Designing a nanobody against a bacterial DUF2203 family protein

The target, a DUF2203 family protein from bacteria: MADQTTSDVKTFSVEQAQRALVYVRPILEELRSLFREFTDLREALADRSLIGNKRGEKIDRLEVVKDEIIRCSDEIERLGAQVKSFEEGLIDFPYRRPSGAIVLLCFKLGEEAITHWHEAEAGFGGRRPLNTLD

The starting nanobody, numbered sequentially along its chain: QVQLVESGGGLVQAGGSLRLSCAASGSSFSYYEMGWYRQAPGKQRELVAAITSDGTTKYADSVKGRFTLSRDNAKNTVYLQMNSLKPEDTAVYYCNVELFRDYWGQGTQVTVSS

Predicted starting complex, target first:
């Protein structure tokens, strides 16, 4: 029987989130790389001197990159994680405290593991060390 | 995910002005296509104003000369200055950001009384 106290949002224990991160990290790295290419392509296409076949090639590439970003984003979303910054590779994993409140386990590319959390409204800037989480 | 927060709606008399804001959370959106749509009761959602990726601004014919769209990239915010408001402008106004997919705000009500 499903736990009736569980909210509609998918949640992770700390251990589940650390394990999911092994799978998610390479997807998040690809997503950050794709997003950088997306922004580079948009900037290049704003240049009026770009015309003809070279412009067409970038338009075609832009569509491919957009599709790939969507695919990566949807895969992360299906796991229940939330990408909060594409450029920085920032991702949150919902966690249910013993009180029942939902908070976010926070990871940024470049870190070795999930080591921080924050309240939903606080964002990355308000994150606290994981050892302060009950 | 891109989260959009609209503000600035309300009740105003005909001939008055309102300024709508849409703040995007997260990363810079200077290369994003952004705009405002509106939907009156019983009507389809229609474009009001948009900034395309090359910086070109488009307006619906019904609002040209009265509405001005602007963007503050430092604040990840787009503004719609609405002057000379008419009862026909009454609608829910939605912020839209087109990135690799469309993101929509929850909408802000604008009501113009005669």
């Amino acid at each position: 029987m499903a736990d009736q106290t569980t909210s509609d949002v998918k949640t992770f224990s700390v251990e589940q989130a650390q394990r999911a991160l092994v799978y998610v990290r390479p997807i998040l790295e690809e997503l950050r790389s794709l997003f950088r290419e997306f922004t580079d392509l948009r900037e290049a296409l704003a240049d009026r001197s770009l015309i003809g076949n070279k412009r067409g090639e970038k338009i075609d590439r832009l569509e491919v990159v957009k599709d790939e970003i969507i695919r990566c984003s949807d895969e992360i979303e299906r796991l229940g994680a939330q990408v909060k910054s594409f450029e920085e590779g920032l991702i949150d994993f919902p966690y249910r405290r013993p009180s029942g409140a939902i908070v976010l386990l926070c990871f940024k590319l470049g870190e070795e593991a999930i080591t921080h959390w924050h309240e939903a409204e606080a964002g990355f800037g308000g994150r606290r060390p994981l050892n302060t989480l009950d | 995910q891109v989260q959009l927060v609209e503000s600035g709606g309300g009740l105003v008399q005909a001939g008055g002005s309102l300024r709508l804001s849409c703040a995007a959370s997260g990363s810079s959106f200077s290369y994003y296509e952004m705009g405002w749509y509106r939907q009156a009761p019983g009507k389809q959602r229609e474009l009001v104003a948009a900034i395309t990726s090359d910086g070109t601004t488009k307006y619906a014919d019904s609002v040209k000369g009265r509405f001005t769209l602007s963007r503050d990239n430092a604040k990840n915010t787009v503004y719609l200055q609405m002057n000379s408001l008419k009862p026909e402008d009454t609608a829910v106004y939605y912020c839209n950001v087109e990135l690799f997919r469309d993101y929509w705000g929850q909408g802000t009500q604008v009501t113009v009384s005669s």

All structures here are modeled, and every effect on binding is a prediction drawn from them, not a measurement.

Round 1. Problem: Tighter or looser binding after F100→P, in the binder's CDR3 loop? Solution: Looser, by prediction, so the starting design remains the parent sequence. F100 lies against a largely hydrophobic patch formed by target F35, K66, I69, I70 and F86. With proline, no reliable pose emerges. Its compact ring offers less surface and restricts the backbone, either of which could unsettle the loop.

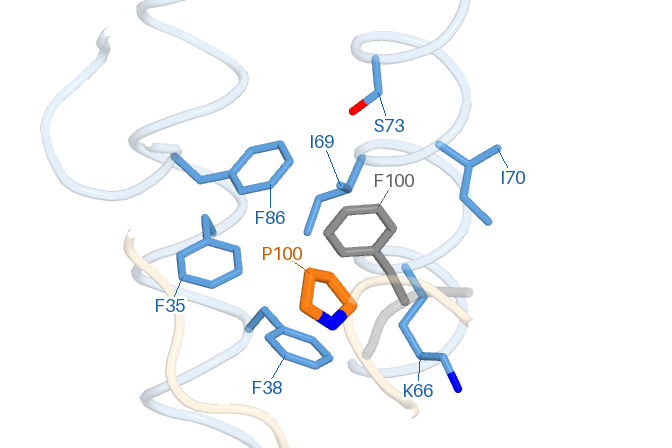
F100→P laid onto the parent's pose near target F35, I69, I70 and F86, with the old side chain gray, the new one orange and target residues blue. The close-ups each come from a single predicted structure, whose polar contacts are dashed; a bond that most other predictions lack is treated as absent in the text.

Round 2. Problem: Compared with the parent sequence, does Y31→H in CDR1 improve predicted binding? Solution: No, it is on a par, and the swap is not kept. Y31 rests against target E43 and hydrogen-bonds through its backbone to target R42, whereas histidine only grazes both. This suggests that the tyrosine's contacts contribute little.

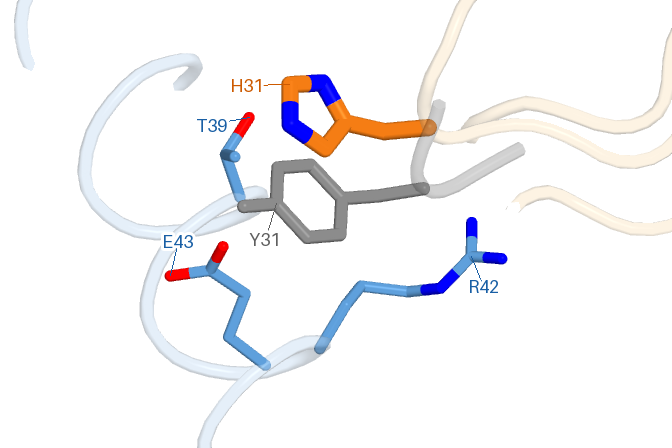
Y31→H beside target T39, R42 and E43.

Round 3. Problem: Is the R101→G variant, altered in CDR3, likely to gain or lose affinity? Solution: It is predicted to lose a great deal, and the parent sequence stands. R101 forms a salt bridge with D74 on a target helix, and the glycine version has no dependable pose. Losing the charge pair is a plausible cause, though glycine also makes the loop more flexible.

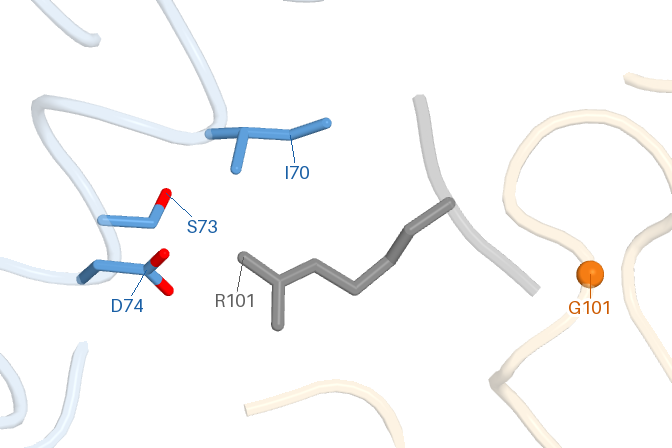
R101→G laid onto the parent's pose near target I70, S73 and D74.

Round 4. Problem: True or false: S27→D in CDR1 would favor binding. Solution: True in the model, and this variant becomes the parent sequence. Serine scarcely reaches target S85, F86 and E87. Aspartate nestles against all three and target F35, hydrogen-bonding to S85 and to the backbone of F86 and E87. A carboxylate is a good partner for backbone NH groups, which probably outweighs both the nearby negative charge of target E87 and the contact that binder F100 loses with target I70.

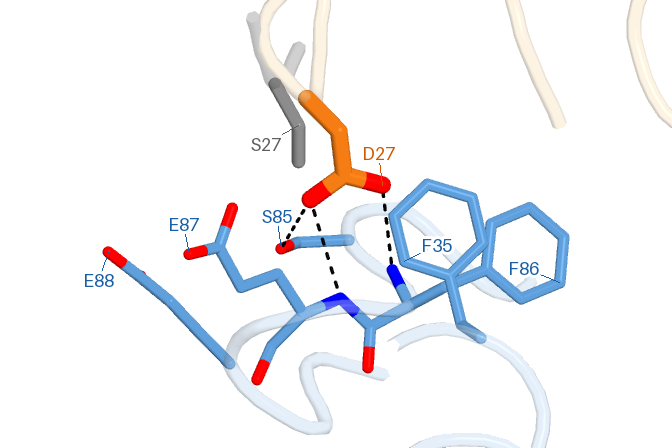
S27→D beside target F35, S85, F86 and E87.

Round 5. Problem: Tighter or looser binding after F100→V? Solution: Much looser, the prediction says, so the parent sequence is unchanged. The phenylalanine ring spans target F35, K66, I69 and F86, while the valine variant finds no convincing pose. Valine is hydrophobic too, but in this particular sequence its shorter reach may not be enough to seat the loop.

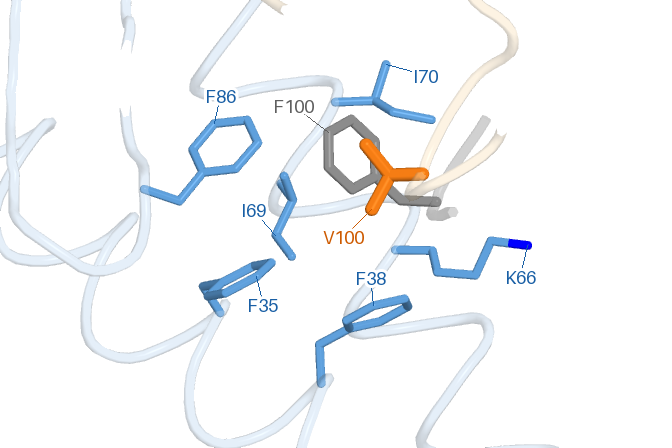
F100→V among target F35, F38, K66, I69, I70 and F86.

Round 6. Problem: Do D27→S and Y31→F in CDR1, together with T56→W in CDR2, improve on the parent sequence? Solution: No, predicted binding declines, and none is retained. Binder S27 gives up the aspartate's hydrogen bonds and merely brushes target K84. Binder F31 loses the contact with target E43, and W56 finds no steady partner where threonine grazed target R48. The pose shifts, bringing binder F29, Y32 and F100 against target F86, R42 and I70, respectively. Round 4 makes the missing aspartate a likely contributor, but the three swaps are not separated.

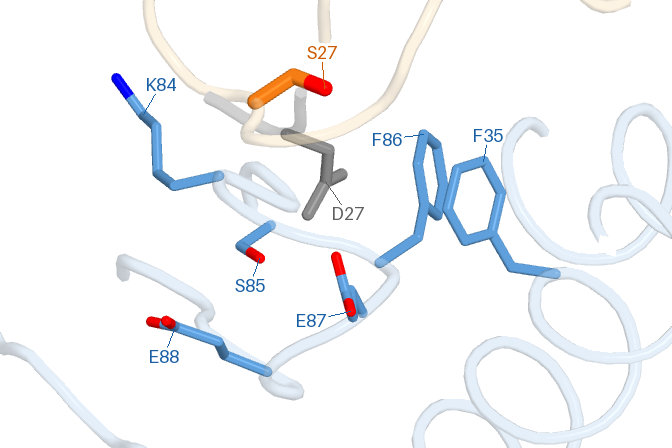
D27→S near target K84, S85, F86 and E87.

Round 7. Problem: Is F100→Y likely to gain or lose affinity? Solution: Likely neither; predicted affinity holds, and the parent sequence keeps phenylalanine. Tyrosine preserves the contacts with target F35, K66, I69 and F86 and adds target F38. The patch seems to accommodate the hydroxyl without rewarding it.

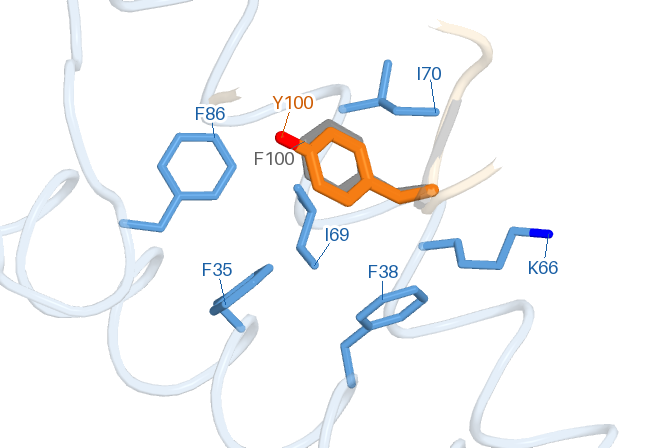
F100→Y among target F35, F38, K66, I69 and F86.

Round 8. Problem: True or false: D27→L and Y32→G in CDR1, combined with F100→L, would favor binding. Solution: False; they are predicted to disfavor it strongly and are dropped. No trustworthy pose results. Leucine cannot make binder D27's side-chain hydrogen bonds, glycine removes the ring that binder Y32 sets against target F38, and position 100 changes shape in the hydrophobic patch. Any of these could contribute.

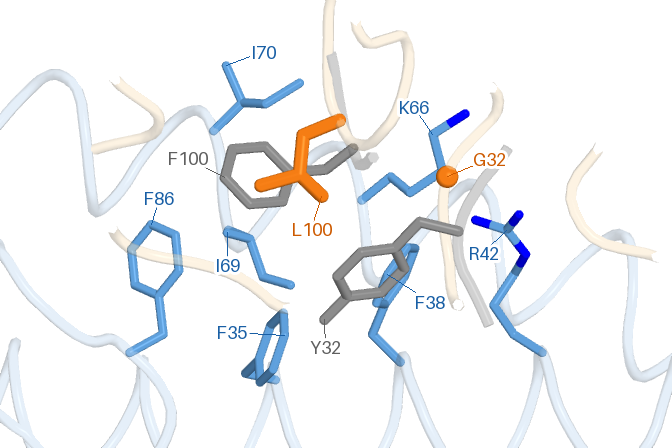
F100→L and Y32→G near target F35, F38, R42, I69 and F86.

Round 9. Problem: Tighter or looser binding after L99→Y in CDR3? Solution: Looser in the model, so leucine stays. L99 leans on target F38, whereas tyrosine meets target F35 and F86 instead. The larger, more rigid side chain may fit less comfortably among these rings, but the contacts alone do not explain the decline.

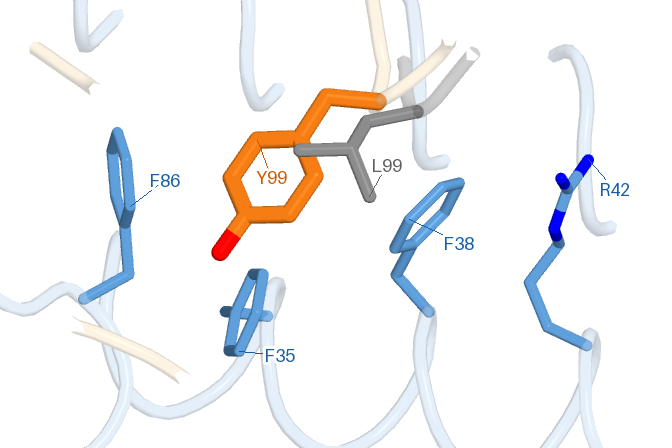
L99→Y beside target F35, F38 and F86.

Round 10. Problem: Does the version with G26→K in CDR1, D54→L in CDR2 and F100→L bind better than the parent sequence? Solution: No, predicted binding falls sharply, and it is set aside. Its placement on the target is uncertain. Binder G26 lies just within reach of target K84, so a lysine could meet repulsion. Leucine at 54 cannot keep the aspartate's salt bridge with target R48, and leucine at 100 takes a ring out of the hydrophobic patch. Their separate effects are unknown.

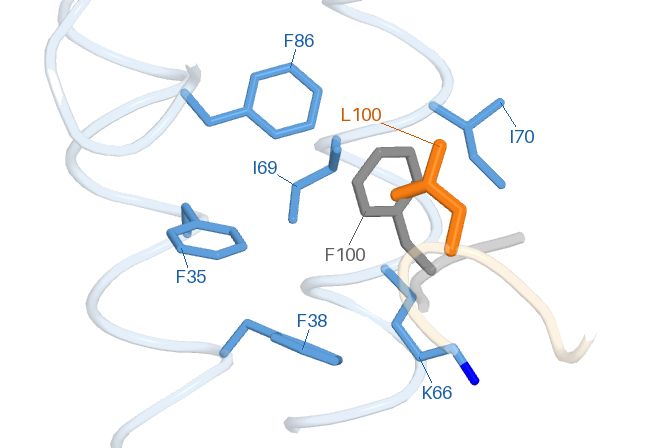
F100→L among target F35, F38, K66, I69, I70 and F86.

Round 11. Problem: Is a variant carrying Y31→F, F100→L and R101→L likely to gain or lose affinity? Solution: A large loss is predicted, and the parent sequence continues. The model cannot settle on a pose. In the parent, binder Y31 touches target E43, F100 occupies the hydrophobic patch, and R101 lies along target I70 while pairing with target D74. Leucine can mimic arginine's nonpolar stem but not its charge. That fits round 3, although the other two swaps may share the blame.

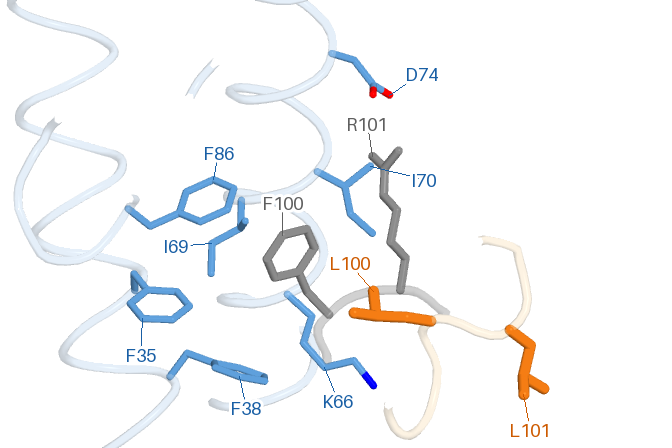
F100→L and R101→L laid onto the parent's pose near target F35, I69, I70, D74 and F86.

Round 12. Problem: True or false: Y31→N, S53→E in CDR2 and F100→V would together favor binding. Solution: True, as predicted, and all three enter the parent sequence. Binder N31 trades the tyrosine's contact with target E43 for a backbone hydrogen bond to target R42. Binder E53 forms a salt bridge with that same arginine, which serine hardly touched. V100 keeps target F35 and I69, gaining F38 and I70 in place of K66 and F86. Binder framework residue Q1 also settles against target K84 and F86, and its hydrogen bond to the target V83 backbone now comes from its side chain. Valine alone fared badly in round 5, so its effect appears to depend on its companions, and no single swap can take the credit.

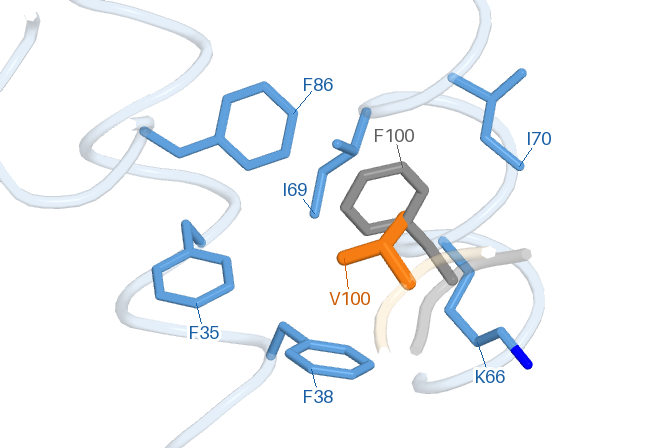
F100→V among target F35, F38, K66, I69, I70 and F86.

Round 13. Problem: Tighter or looser binding after D27→S, E53→S and V100→F? Solution: Far looser by prediction, so these reversals are discarded. Binder S27 makes a hydrogen bond to target E87 in place of the aspartate's network, and S53 cannot form the salt bridge with target R42. Binder Q1 and Q3 lose their hydrogen bonds to the target strand at V83 and K84. F100 does regain target K66 and F86, and binder Y32 meets target F38, but this extra packing apparently cannot offset the losses.

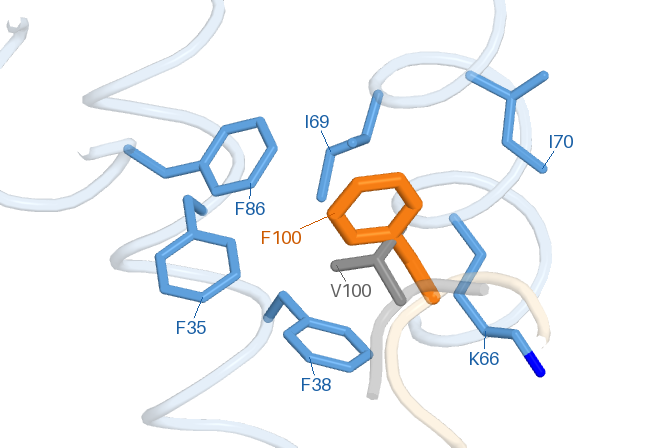
V100→F among target F35, F38, K66, I69, I70 and F86.

Round 14. Problem: Does S30→T in CDR1 improve on the parent sequence? Solution: No, predicted binding is about level, and serine remains. Neither side chain has a lasting contact with the target, so an added methyl group probably matters little. The salt bridge between binder E53 and target R42 disappears without an evident cost, suggesting that it is dispensable here.

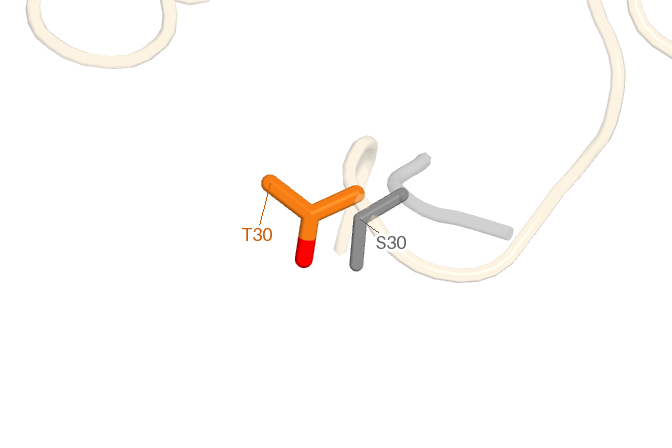
S30→T, with no target residue close enough to be drawn.

Round 15. Problem: Is F29→V in CDR1 likely to gain or lose affinity? Solution: It is predicted to gain a great deal and becomes the parent sequence. Neither residue steadily touches the target. Elsewhere, binder Y32 gains target F38, while binder E53, L99 and V100 lose their contacts with target R42, F38 and I70, respectively. These changes do not account for so large a gain. Perhaps the smaller side chain lets CDR1 adopt a better shape.

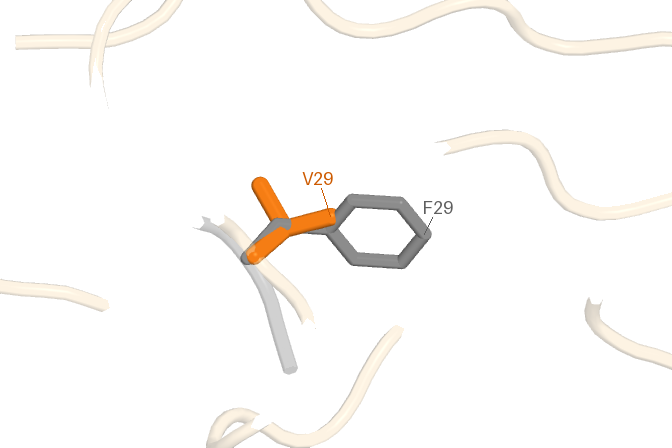
F29→V, with no target residue near enough to appear.

Round 16. Problem: True or false: G26→Q and Y32→F, with Y103→R in CDR3, would favor binding. Solution: False; predicted binding is much weaker, and the parent sequence holds. The binder takes a different pose. Position 26, formerly skimming target K84 and S85, now hydrogen-bonds to target D74 and E77. Binder F32 keeps target F38 but exchanges R42 for F35 and F86, and binder R103 loses the tyrosine's faint contact with target F86. The new contacts seem to belong to a poorer arrangement, and which swap causes it is unresolved.

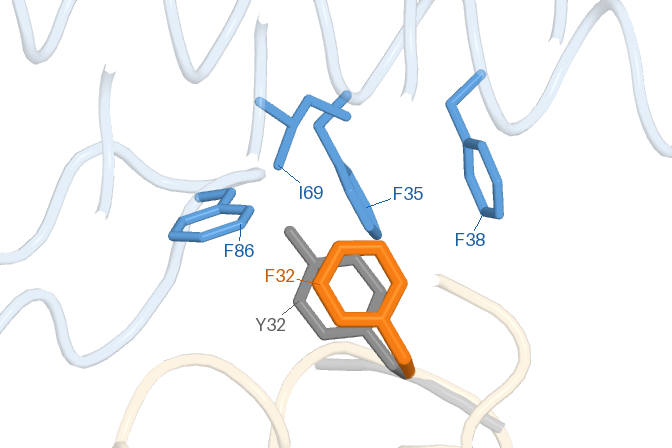
Y32→F near target F35, F38, I69 and F86, with the old binder laid onto the new pose.

Round 17. Problem: Tighter or looser binding after Y32→W, E53→R and Y103→R? Solution: Much looser in the model, and none is carried forward. No credible pose is found. Tryptophan may crowd the space where binder Y32 meets target F38 and R42. Arginine at 53 puts a positive charge near target R42, and arginine at 103 replaces a ring at the edge of target F86. Each is a possible cause, and none is tested alone.

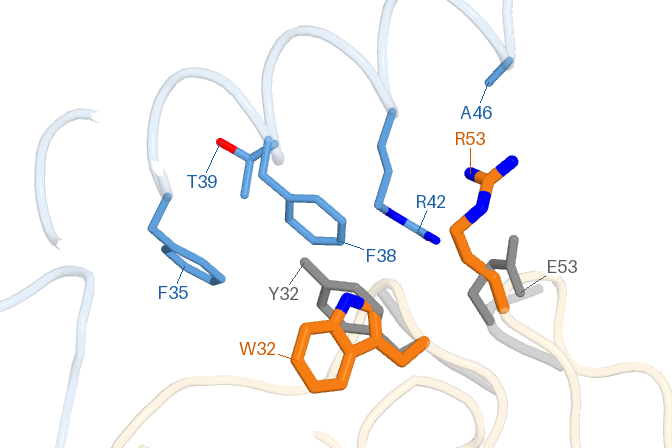
Y32→W and E53→R laid onto the parent's pose near target F38, R42 and A46.

Round 18. Problem: Do G26→M, D27→V and N31→R, all in CDR1, improve on the parent sequence? Solution: No, predicted binding declines steeply, and they are not kept. The pose is again unreliable. Methionine adds bulk beside target K84 and S85, valine cannot make binder D27's side-chain hydrogen bonds, and arginine brings a like charge to the position that bonds with target R42. The loss of aspartate agrees with earlier rounds, though it is not isolated here.

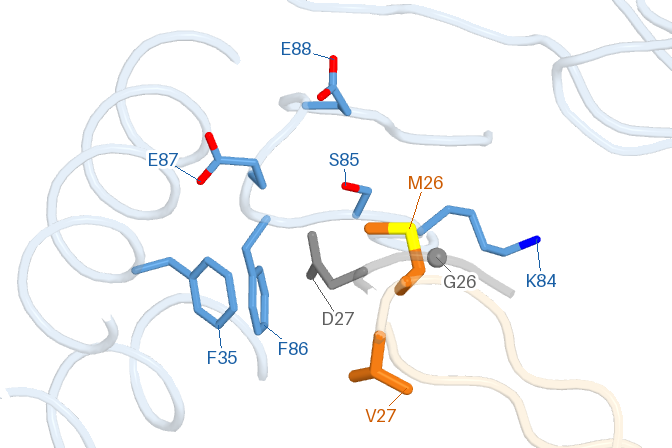
D27→V and G26→M laid onto the parent's pose near target K84, S85, F86 and E87.

The best design overall comes from round 15 and carries S27→D, F29→V, Y31→N, S53→E and F100→V. It has a confidently modeled interface and is predicted to bind far better than the start.

Its sequence: QVQLVESGGGLVQAGGSLRLSCAASGDSVSNYEMGWYRQAPGKQRELVAAITEDGTTKYADSVKGRFTLSRDNAKNTVYLQMNSLKPEDTAVYYCNVELVRDYWGQGTQVTVSS

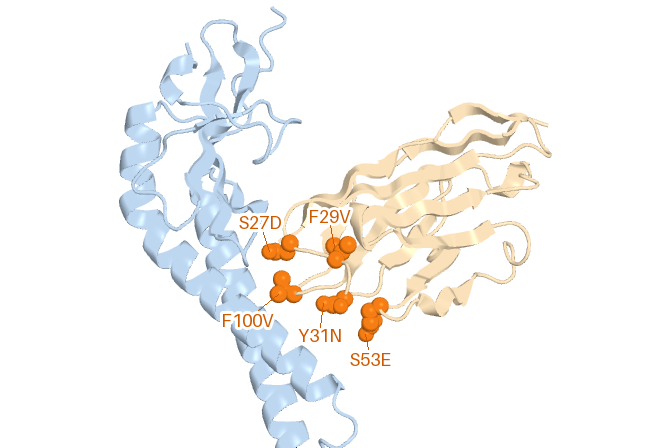
The whole final complex, with the target pale blue, the binder pale orange and side chains that differ from the start shown as orange spheres.

What does this target want from a binder? The predictions favor a hydrophobic center with polar anchors on either side. One anchor is aspartate at binder position 27, hydrogen-bonding to target S85 and the backbone of F86 and E87. The other is arginine at 101, lying along target I70 and pairing with D74. Between them, binder L99 and V100 cover target F35, with V100 also reaching F38 and I69, while binder Y32 rests on target F38 and R42. Binder N31 bonds to target R42 through its backbone, and framework glutamines Q1 and Q3 hold the target strand at V83 and K84.

The predictions also favor valine over phenylalanine at binder position 29, even without direct contact. Position 100 suits a hydrophobic side chain whose size depends on context: phenylalanine or tyrosine serves in the earlier sequence, and valine only once N31 and E53 are present, although the E53 salt bridge itself does not persist. They argue against removing D27 or R101, and against proline at 100 or tyrosine at 99. Leucine at 100, larger residues at 26, replacements for Y32 and arginine at 31, 53 or 103 also call for caution, though these appear only in combined swaps.